The binder covers a strongly basic, mostly helical face of the IS402-like domain-containing protein from Lysobacter enzymogenes. Arginines line much of this surface, and beside them lies a patch of tyrosine, tryptophan and methionine, part loop and part helix. Everything here about structure and binding is a computed prediction; nothing has been measured.

Target sequence: MNDADATRVWMRDEEWAAIRSVASEIVLLRAVHDGNDRRFVNAALSVMVGNCYWMSLPPEQFGDWKSNRSRNDRWIERGVWAHLVERGAVAEEWSRKIAERSDRHRRQKQRRATRRRVKLLDDDRWE

Starting binder sequence: MSEAQIERLLELMRRFFARMGQPEAYRRESRRFLAGLRDGDDDAVDDLLAAMQAARRAAGKEPAPVFIPRDGRTADYLIALFERLLRE

The predicted pose of the binder on its target:
Amino acid sequence: MNDADATRVWMRDEEWAAIRSVASEIVLLRAVHDGNDRRFVNAALSVMVGNCYWMSLPPEQFGDWKSNRSRNDRWIERGVWAHLVERGAVAEEWSRKIAERSDRHRRQKQRRATRRRVKLLDDDRWE
Amino acid sequence: MSEAQIERLLELMRRFFARMGQPEAYRRESRRFLAGLRDGDDDAVDDLLAAMQAARRAAGKEPAPVFIPRDGRTADYLIALFERLLRE
Repeated sequence: MNDADATRVWMRDEEWAAIRSVASEIVLLRAVHDGNDRRFVNAALSVMVGNCYWMSLPPEQFGDWKSNRSRNDRWIERGVWAHLVERGAVAEEWSRKIAERSDRHRRQKQRRATRRRVKLLDDDRWE
Repeated sequence: MSEAQIERLLELMRRFFARMGQPEAYRRESRRFLAGLRDGDDDAVDDLLAAMQAARRAAGKEPAPVFIPRDGRTADYLIALFERLLRE
């Protein structure tokens, strides 16, 4: 049995409806894109809550992983996930993991900017 | 991830990028991966996997199938992946 299925998150219809309703207060979610938007949120939850790496999510079921990661970065940075947590639009057991992942993202983005300035010159012993 | 696992993975990465015709990419990608591990960067593994797929694509190869759960065995999975890719 493939353990990837056990770590993936598949929202129930009512879970998606709650998230869509509250997220649409901050980001544009058009009805014509509902299926793609839902696949994106399933992917983001799988990564943030379900212990998946982005590339492990099959694109037939979740969409393009690189696009989904970029979109989720923007959702974190614009406060969409924080808003969903504050409004109770996501399950409480998901909320802690979403908040922790969002906080790590901000710190990691700052660290990456610092590492780009400390390029190849500081670690010559790695051949 | 243990020091021994890191050393093994880095050697496999070096051989992989050389075989894909991009030996200089090893230095850049290993440094990025190690910095990400040091900082607990949630993207470190996905960025390594993306670099692997990009190198394969540049060499005219199909995307490699990848499943790596985020659990305490990530290093073992990455080592096994690169060992498999080097056997192709």

The starting design meets the arginines with acid. Its Asp39, Asp41, Asp42, Asp43 and Asp47 are modelled in salt bridges with the target's Arg69, Arg101, Arg104, Arg112 and Arg115, shared among them. The side chain of binder Asp46 hydrogen-bonds to the backbone of target Trp54 and Met55. Around the patch, binder Val45, Ile68, Arg70 and Thr74 lie against target Tyr53, while Leu49, Gln53 and Val66 rest on target Met55. This design is the first reference.

## Positions 67 and 69, in the loop

Binder Phe67 packs against target Asp3 and Ala4, and binder Pro69 only grazes Asn51 and Tyr53. Say whether F67L/P69E raises predicted binding.

It doesn't; predicted binding is flat, and the reference stays. Leu67 now just brushes target Arg8, Glu69 just brushes Ala6, and the modelled pose shifts. The original contacts of these two side chains are probably not essential, though the pair cannot be split.

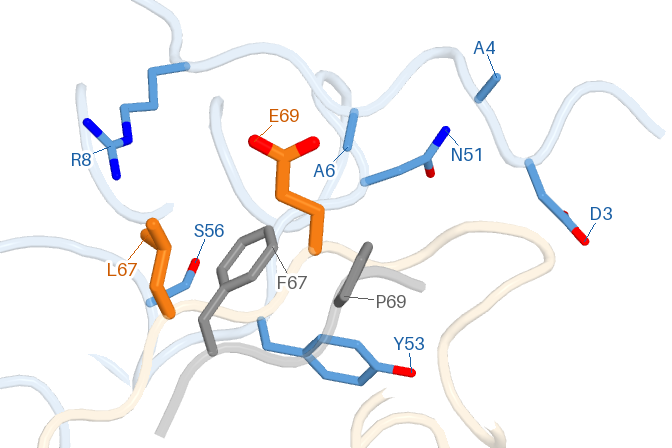
F67L and P69E beside target residues Asp3, Ala4, Arg8 and Tyr53; the old side chains are gray, the new ones orange and the target's residues blue. These views use one predicted model apiece and draw its polar contacts as dashes; the text counts only contacts that most of the models share.

## Position 68, next door

Binder Ile68 packs on target Tyr53, and its backbone hydrogen-bonds to Ser56. Please excuse the basic question, but what does I68F do to predicted affinity for the target?

Raises it, and the design with Phe68 becomes the reference. Phe68 still packs on Tyr53, while the hydrogen bond to Ser56 disappears, as do Phe67's contact with Ala4 and Thr74's packing on Tyr53. The likely gain is a large, nonpolar aromatic ring against the tyrosine, enough to outweigh those losses.

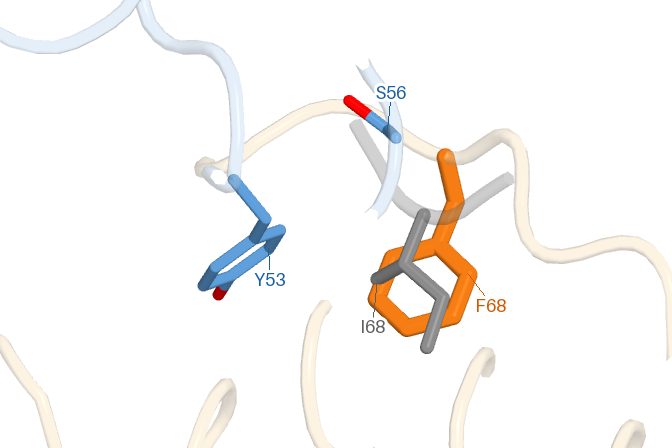
I68F beside target residues Tyr53 and Ser56.

## Positions 66 and 68 together

In the new reference, binder Val66 has only a faint contact with target Ser56, and Phe68 packs on Tyr53. Characterise the effect of V66L/F68V on predicted binding to the target.

Unfavourable: predicted binding suffers, and the reference stays. Leu66 gains packing on Met55 and binder Asp41 gains packing on Gln108, but Val68 has no steady contact and Arg70 loses its backbone-to-backbone hydrogen bond with Asn51. Losing the bulk of Phe68 is a plausible cause, although this design alone cannot assign the blame.

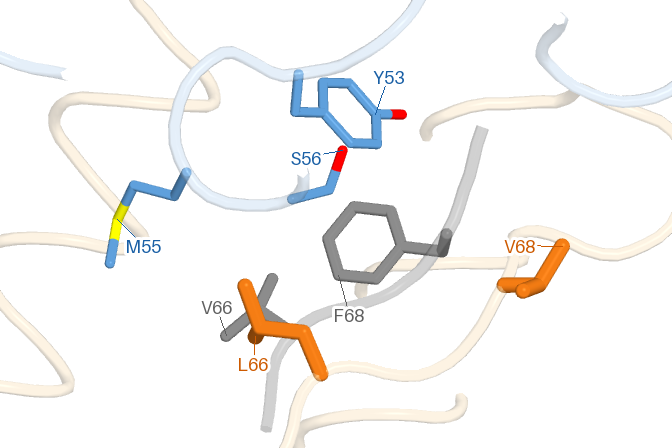
V66L and F68V beside target residues Tyr53, Met55 and Ser56.

## Position 43, at the start of helix 3

Binder Asp43 packs on target Arg69 and forms salt bridges with Arg69 and Arg112, but it also sits near Asp73, which carries the same charge. What does D43Y do to the predicted strength of the complex?

Strengthens it, and Tyr43 is carried into the reference. The tyrosine packs on Arg69, Asp73 and Arg112 and hydrogen-bonds to Asp73. Nearby, binder Asp41 gains packing on Arg112 and a salt bridge with Arg115, while Asp42 gives up packing on Arg104. The likely benefit is that an acid-acid clash gives way to a hydrogen bond.

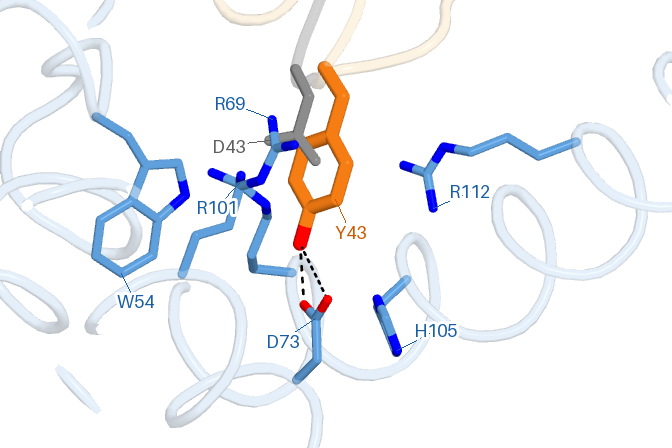
D43Y beside target residues Arg69, Asp73 and Arg112.

## Positions 68 and 70 together

Binder Phe68 packs on target Tyr53. Arg70 shares a backbone-to-backbone hydrogen bond with Asn51 and packs on Asn51 and Tyr53, with the like charge of Arg101 close by. Say whether F68I/R70E raises predicted binding.

It doesn't; it lowers it by a large margin, and the reference stays. The model settles on no reliable placement for either new side chain, so there are no contacts to interpret. Losing the aromatic ring and reversing the charge may both contribute, in unknown shares.

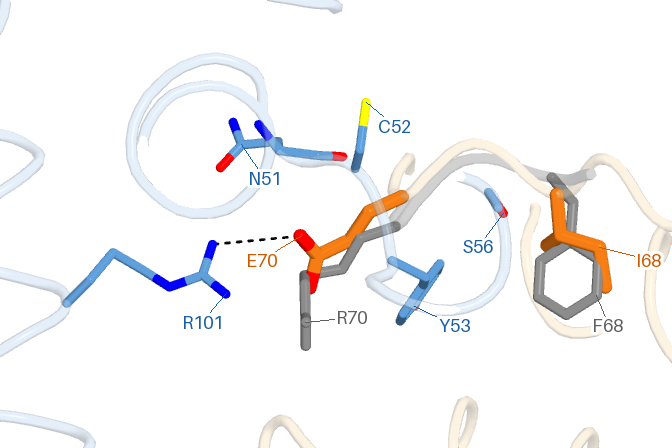
F68I and R70E beside target residues Asn51, Tyr53 and Arg101.

## Position 47, in helix 3

Binder Asp47 forms a salt bridge with target Arg69. Please excuse the basic question, but what does D47Q do to predicted affinity?

Reduces it, and by a lot; the reference stays. Gln47 only skims Trp65. Elsewhere, Tyr43 picks up Trp54 but drops Arg112, Asp46 gains Met55 and Phe67 gains Ala6, while Asp41 loses its salt bridge with Arg115 and Asp42 a hydrogen bond to Gln108. The probable reason is charge: neutral glutamine cannot form a salt bridge with arginine.

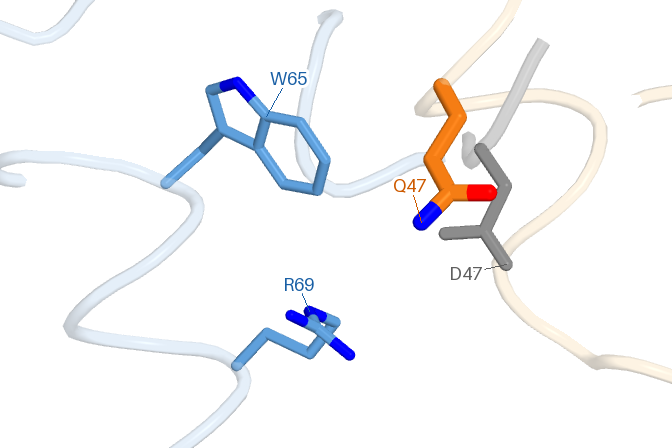
D47Q beside target residues Trp65 and Arg69.

## Position 70 by itself

Binder Arg70 keeps its backbone pairing with target Asn51 and its packing on Asn51 and Tyr53, still near Arg101. Characterise the effect of R70I on predicted binding to the target.

Unfavourable: predicted binding suffers badly, and the reference stays. Ile70 has no dependable modelled position. With only one residue changed, the loss does trace to this position, and the arginine's length or polarity probably matters here despite the like charge nearby.

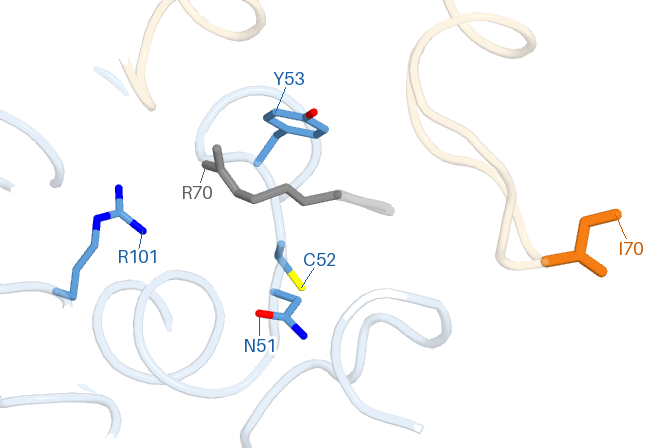
R70I, laid onto the earlier design's pose, beside target residues Asn51, Tyr53 and Arg101.

## Position 66 with an aromatic

Binder Val66 makes only slight contact with target Met55 and Ser56. What does V66Y do to the predicted strength of the complex?

Weakens it, and the reference stays. Tyr66 does pack on Met55, and Arg70's backbone still hydrogen-bonds to Asn51, though no longer backbone to backbone. Tyrosine may simply be too big for this spot; the contacts themselves do not settle it.

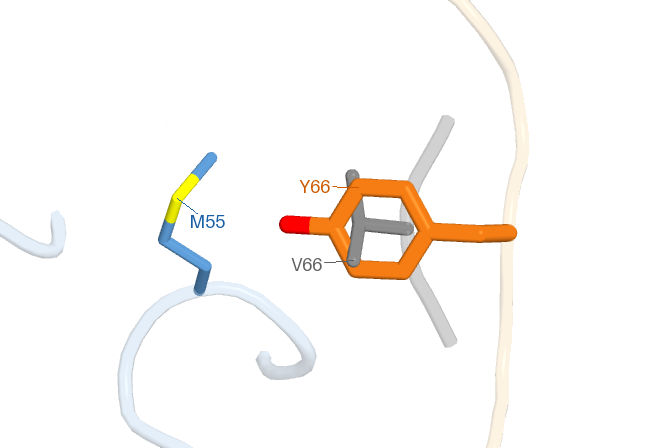
V66Y beside target residue Met55.

## Position 66 with an aliphatic

The same Val66, with the same slight contacts to target Met55 and Ser56, now meets a smaller change. Say whether V66L raises predicted binding.

It doesn't; predicted binding is flat, and the reference stays. Leu66 packs on Met55, and so does binder Asp46. The extra nonpolar contact appears to earn nothing. Since leucine is tolerated here, the loss seen earlier with V66L/F68V more likely comes from position 68, though the reference has changed in between.

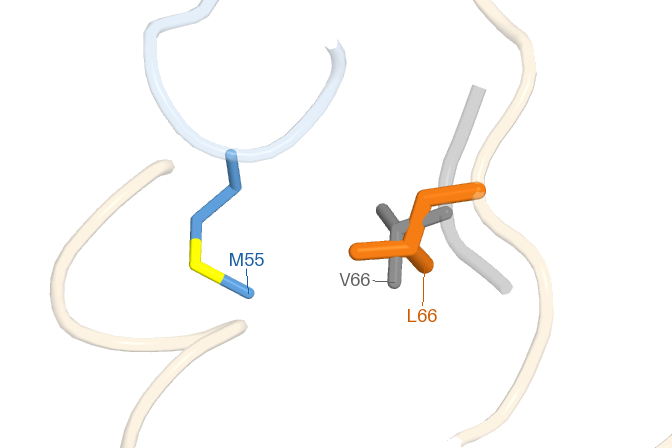
V66L beside target residue Met55.

## Positions 50 and 53, on helix 3

Binder Ala50 packs on target Trp65, and Gln53 packs on Met55. Please excuse the basic question, but what does A50K/Q53M do to predicted affinity?

Leaves it alone, and the reference stays. Lys50 packs on Trp65 and Lys66, and Met53 keeps its place on Met55. Any value in the added contact may be offset by setting Lys50 close to the like charge of Lys66, but the two substitutions are not separated.

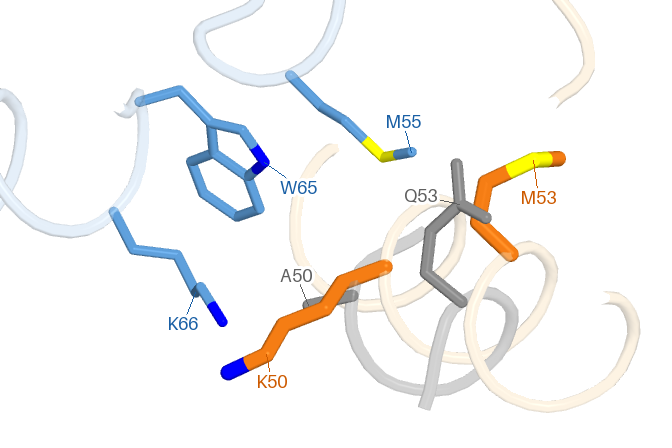
A50K and Q53M beside target residues Met55, Trp65 and Lys66.

## Position 68 with histidine

Binder Phe68 packs on target Tyr53. Characterise the effect of F68H on predicted binding to the target.

Unfavourable: predicted binding drops sharply, and the reference stays. The pose shifts, and His68 touches Ala6, Cys52 and Tyr53. Pro69 gains packing on Tyr53, while Arg70 loses its packing there and its backbone pairing with Asn51. Histidine has a ring too, but a smaller and more polar one, which probably suits this place less well.

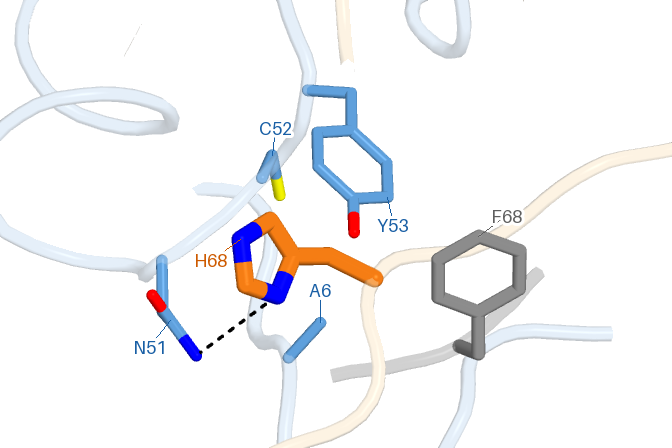
F68H, with the old binder laid onto the new pose, beside target residues Ala6, Asn51, Cys52 and Tyr53.

## Position 50 by itself

Binder Ala50 packs on target Trp65. What does A50L do to the predicted strength of the complex?

Weakens it greatly, and the reference stays. The model gives Leu50 no trustworthy placement. Leucine is bulkier than alanine, but size alone is a poor explanation, because the longer lysine is tolerated here alongside Q53M. The cause stays open.

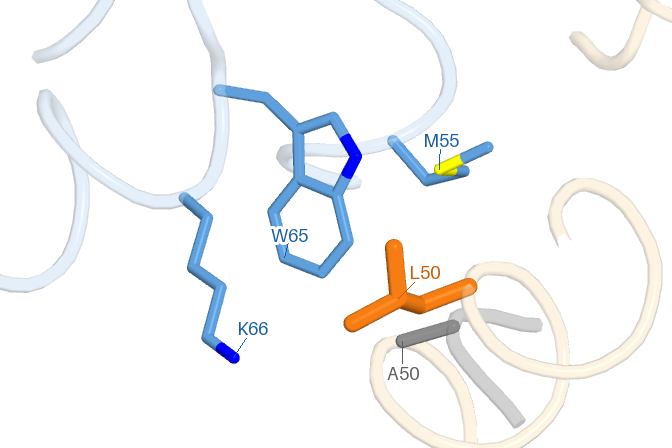
A50L beside target residues Met55, Trp65 and Lys66.

## Positions 39 and 50 together

Binder Asp39 packs on target Arg111, hydrogen-bonds to it through its backbone and forms a salt bridge with Arg115. Ala50 packs on Trp65. Say whether D39N/A50V raises predicted binding.

It doesn't; it lowers it severely, and the reference stays. Neither new side chain is placed with any certainty. Asparagine lacks the charge needed for the salt bridge, which may account for part of the loss, but valine at position 50 could share the blame.

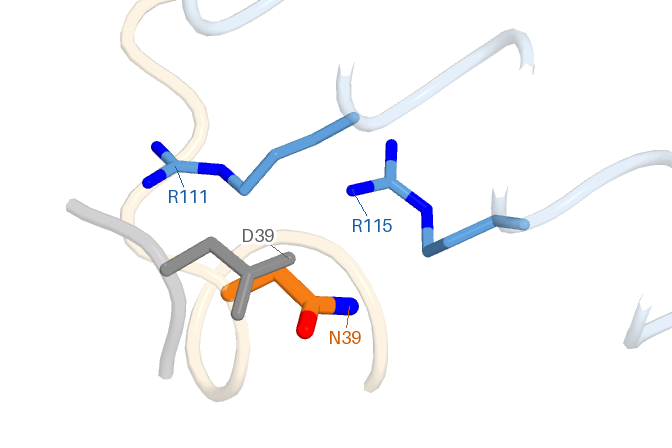
D39N beside target residues Arg111 and Arg115.

## Positions 31 and 67

Binder Arg31 has no steady contact with the target, and Phe67 now only grazes Arg8, Ser56 and Pro58. Please excuse the basic question, but what does R31Y/F67N do to predicted affinity?

Raises it, and both substitutions enter the reference. Yet Tyr31 still has no steady contact, and Asn67 merely skims Arg8 and Ser56. The contacts do not explain the gain, and neither substitution can claim it.

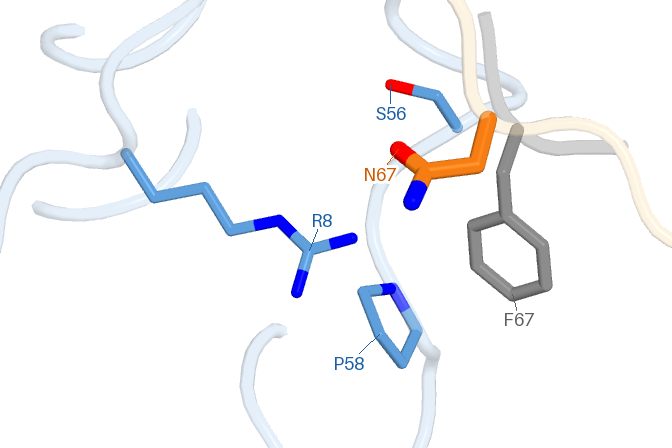
F67N beside target residues Arg8, Ser56 and Pro58.

## Position 43 again

Binder Tyr43 packs on target Arg69, Asp73 and Arg112 and hydrogen-bonds to Asp73. Characterise the effect of Y43M on predicted binding to the target.

Unfavourable: predicted binding falls steeply, and the reference stays. Met43 has no reliable modelled position. Methionine offers neither an aromatic ring nor a hydroxyl, so the hydrogen bond to Asp73 probably cannot be replaced.

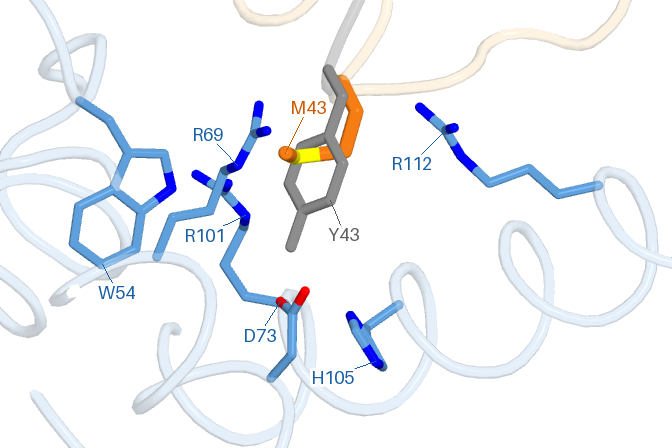
Y43M beside target residues Arg69, Asp73 and Arg112.

## Position 42, in the acidic loop

Binder Asp42 packs on target Arg101 and Gln108, forms salt bridges with Arg101 and Arg104, and hydrogen-bonds to Gln108 through both backbone and side chain. What does D42N do to the predicted strength of the complex?

Weakens it heavily, and the reference stays. No placement of Asn42 can be trusted. Asparagine is close to aspartate in size but uncharged, so the missing charge beside two arginines is the likely reason.

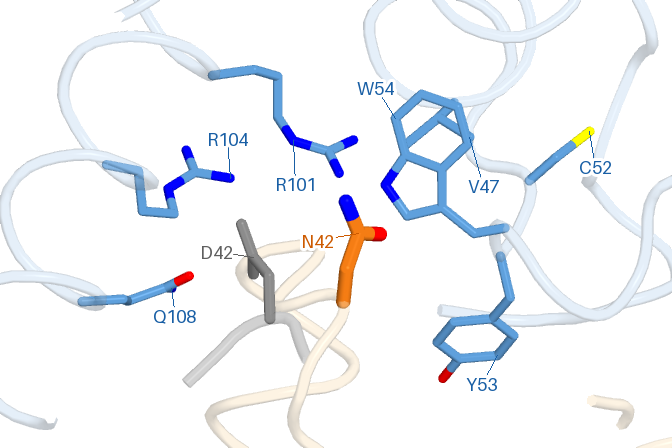
D42N beside target residues Arg101, Arg104 and Gln108.

## Position 41, its neighbour

Binder Asp41 packs on target Arg112 and forms salt bridges with Arg112 and Arg115. Say whether D41N raises predicted binding.

It doesn't; it lowers it by a wide margin, and the reference stays. Asn41 barely reaches Gln108. Asp42 swaps packing on Arg101 for Arg104, Val66 gains Met55 and Arg70 gains Arg101. These gains do not make up for what is probably the key loss, the negative charge facing two arginines.

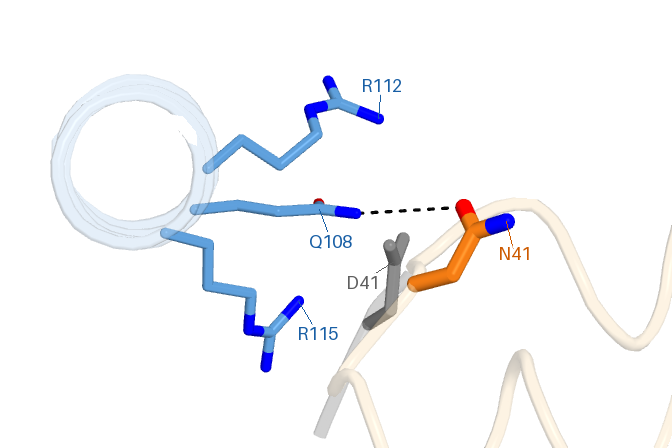
D41N beside target residues Gln108, Arg112 and Arg115.

## Positions 47 and 71

Binder Asp47 holds its salt bridge with target Arg69, and Asp71 has no steady contact. Please excuse the basic question, but what does D47K/D71E do to predicted affinity?

Reduces it drastically, and the reference stays. Neither new side chain has a dependable position. Lysine would bring positive charge towards Arg69, the likelier culprit, since D71E keeps its charge; still, the pair is tested only together.

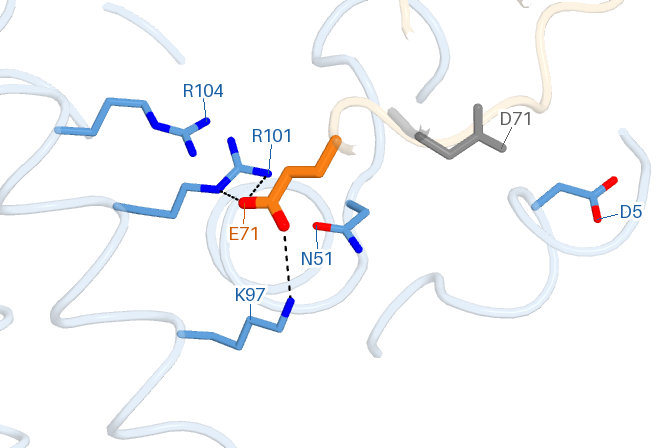
D71E beside target residues Asp5, Asn51, Arg101 and Arg104.

## Position 47 with asparagine

Binder Asp47 again starts from its salt bridge with target Arg69. Characterise the effect of D47N on predicted binding to the target.

Unfavourable: predicted binding suffers greatly, and the reference stays. Asn47 does hydrogen-bond to Arg69. Asp42 gains Arg104 and Tyr43 gains Trp54, but Gly40 loses its backbone hydrogen bond to Gln108, and Asp41 loses both its packing and its salt bridge with Arg112. A neutral hydrogen bond is probably a weak stand-in for a charge pair here.

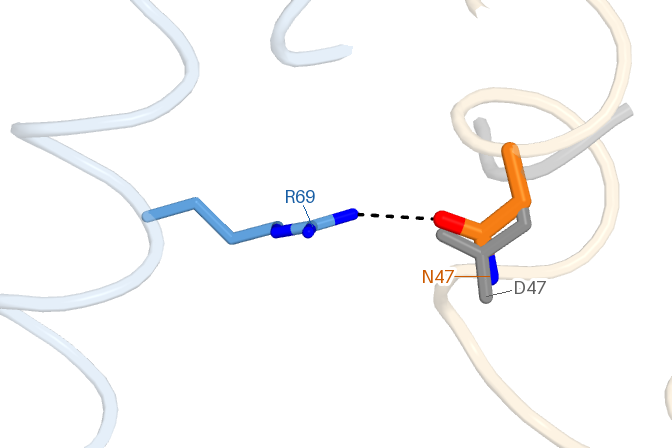
D47N beside target residue Arg69.

## The design that remains

The best design overall is the last reference, which carries R31Y, D43Y, F67N and I68F. Its predicted binding is far better than the starting design's, and its modelled interface is confident.

Final binder sequence: MSEAQIERLLELMRRFFARMGQPEAYRRESYRFLAGLRDGDDYAVDDLLAAMQAARRAAGKEPAPVNFPRDGRTADYLIALFERLLRE

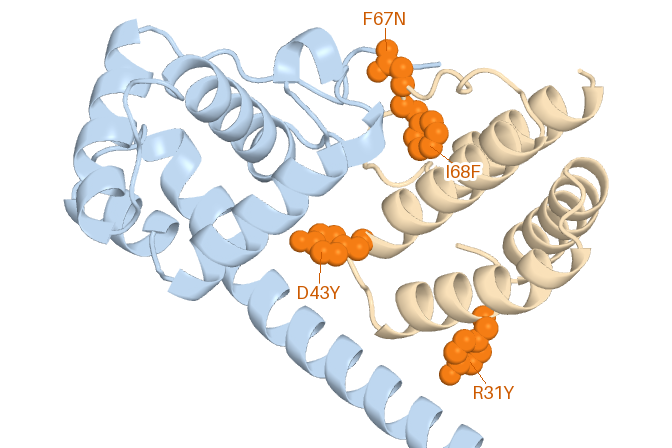
The whole final complex, with the target in pale blue, the binder in pale orange and the side chains that differ from the start as orange spheres.

## What this target wants from a binder

The predictions favor matching the target's arginines with aspartates. Binder positions 41, 42 and 47 carry this part of the interface, and each loses heavily when its charge alone is removed. At 47, neither glutamine nor asparagine will do, and lysine also fails, though in company with D71E. Aspartate looks wise at 39 as well, but its only test is tied to a change at 50.

More acid is not always better. At 43, close to target Asp73, the predictions favor tyrosine over aspartate, and methionine is a poor replacement for it.

Position 68 wants a large, nonpolar aromatic against target Tyr53. Phenylalanine is predicted to beat isoleucine, histidine does far worse, and valine fares badly in a pair. Position 70 wants arginine: isoleucine costs a great deal, and so does glutamate when paired with F68I.

Position 66 accepts valine or leucine but not tyrosine. At 50, alanine is the safe choice: leucine is sharply unfavourable and valine suspect, while lysine is tolerated together with Q53M. Position 67 looks permissive, since its changes come out flat or better, always with a partner.

So the predictions favor keeping the aspartates that face arginines, keeping Phe68 and Arg70, and avoiding neutral stand-ins for charge. They also caution that a new contact, such as Tyr66 on target Met55, is no guarantee of stronger predicted binding.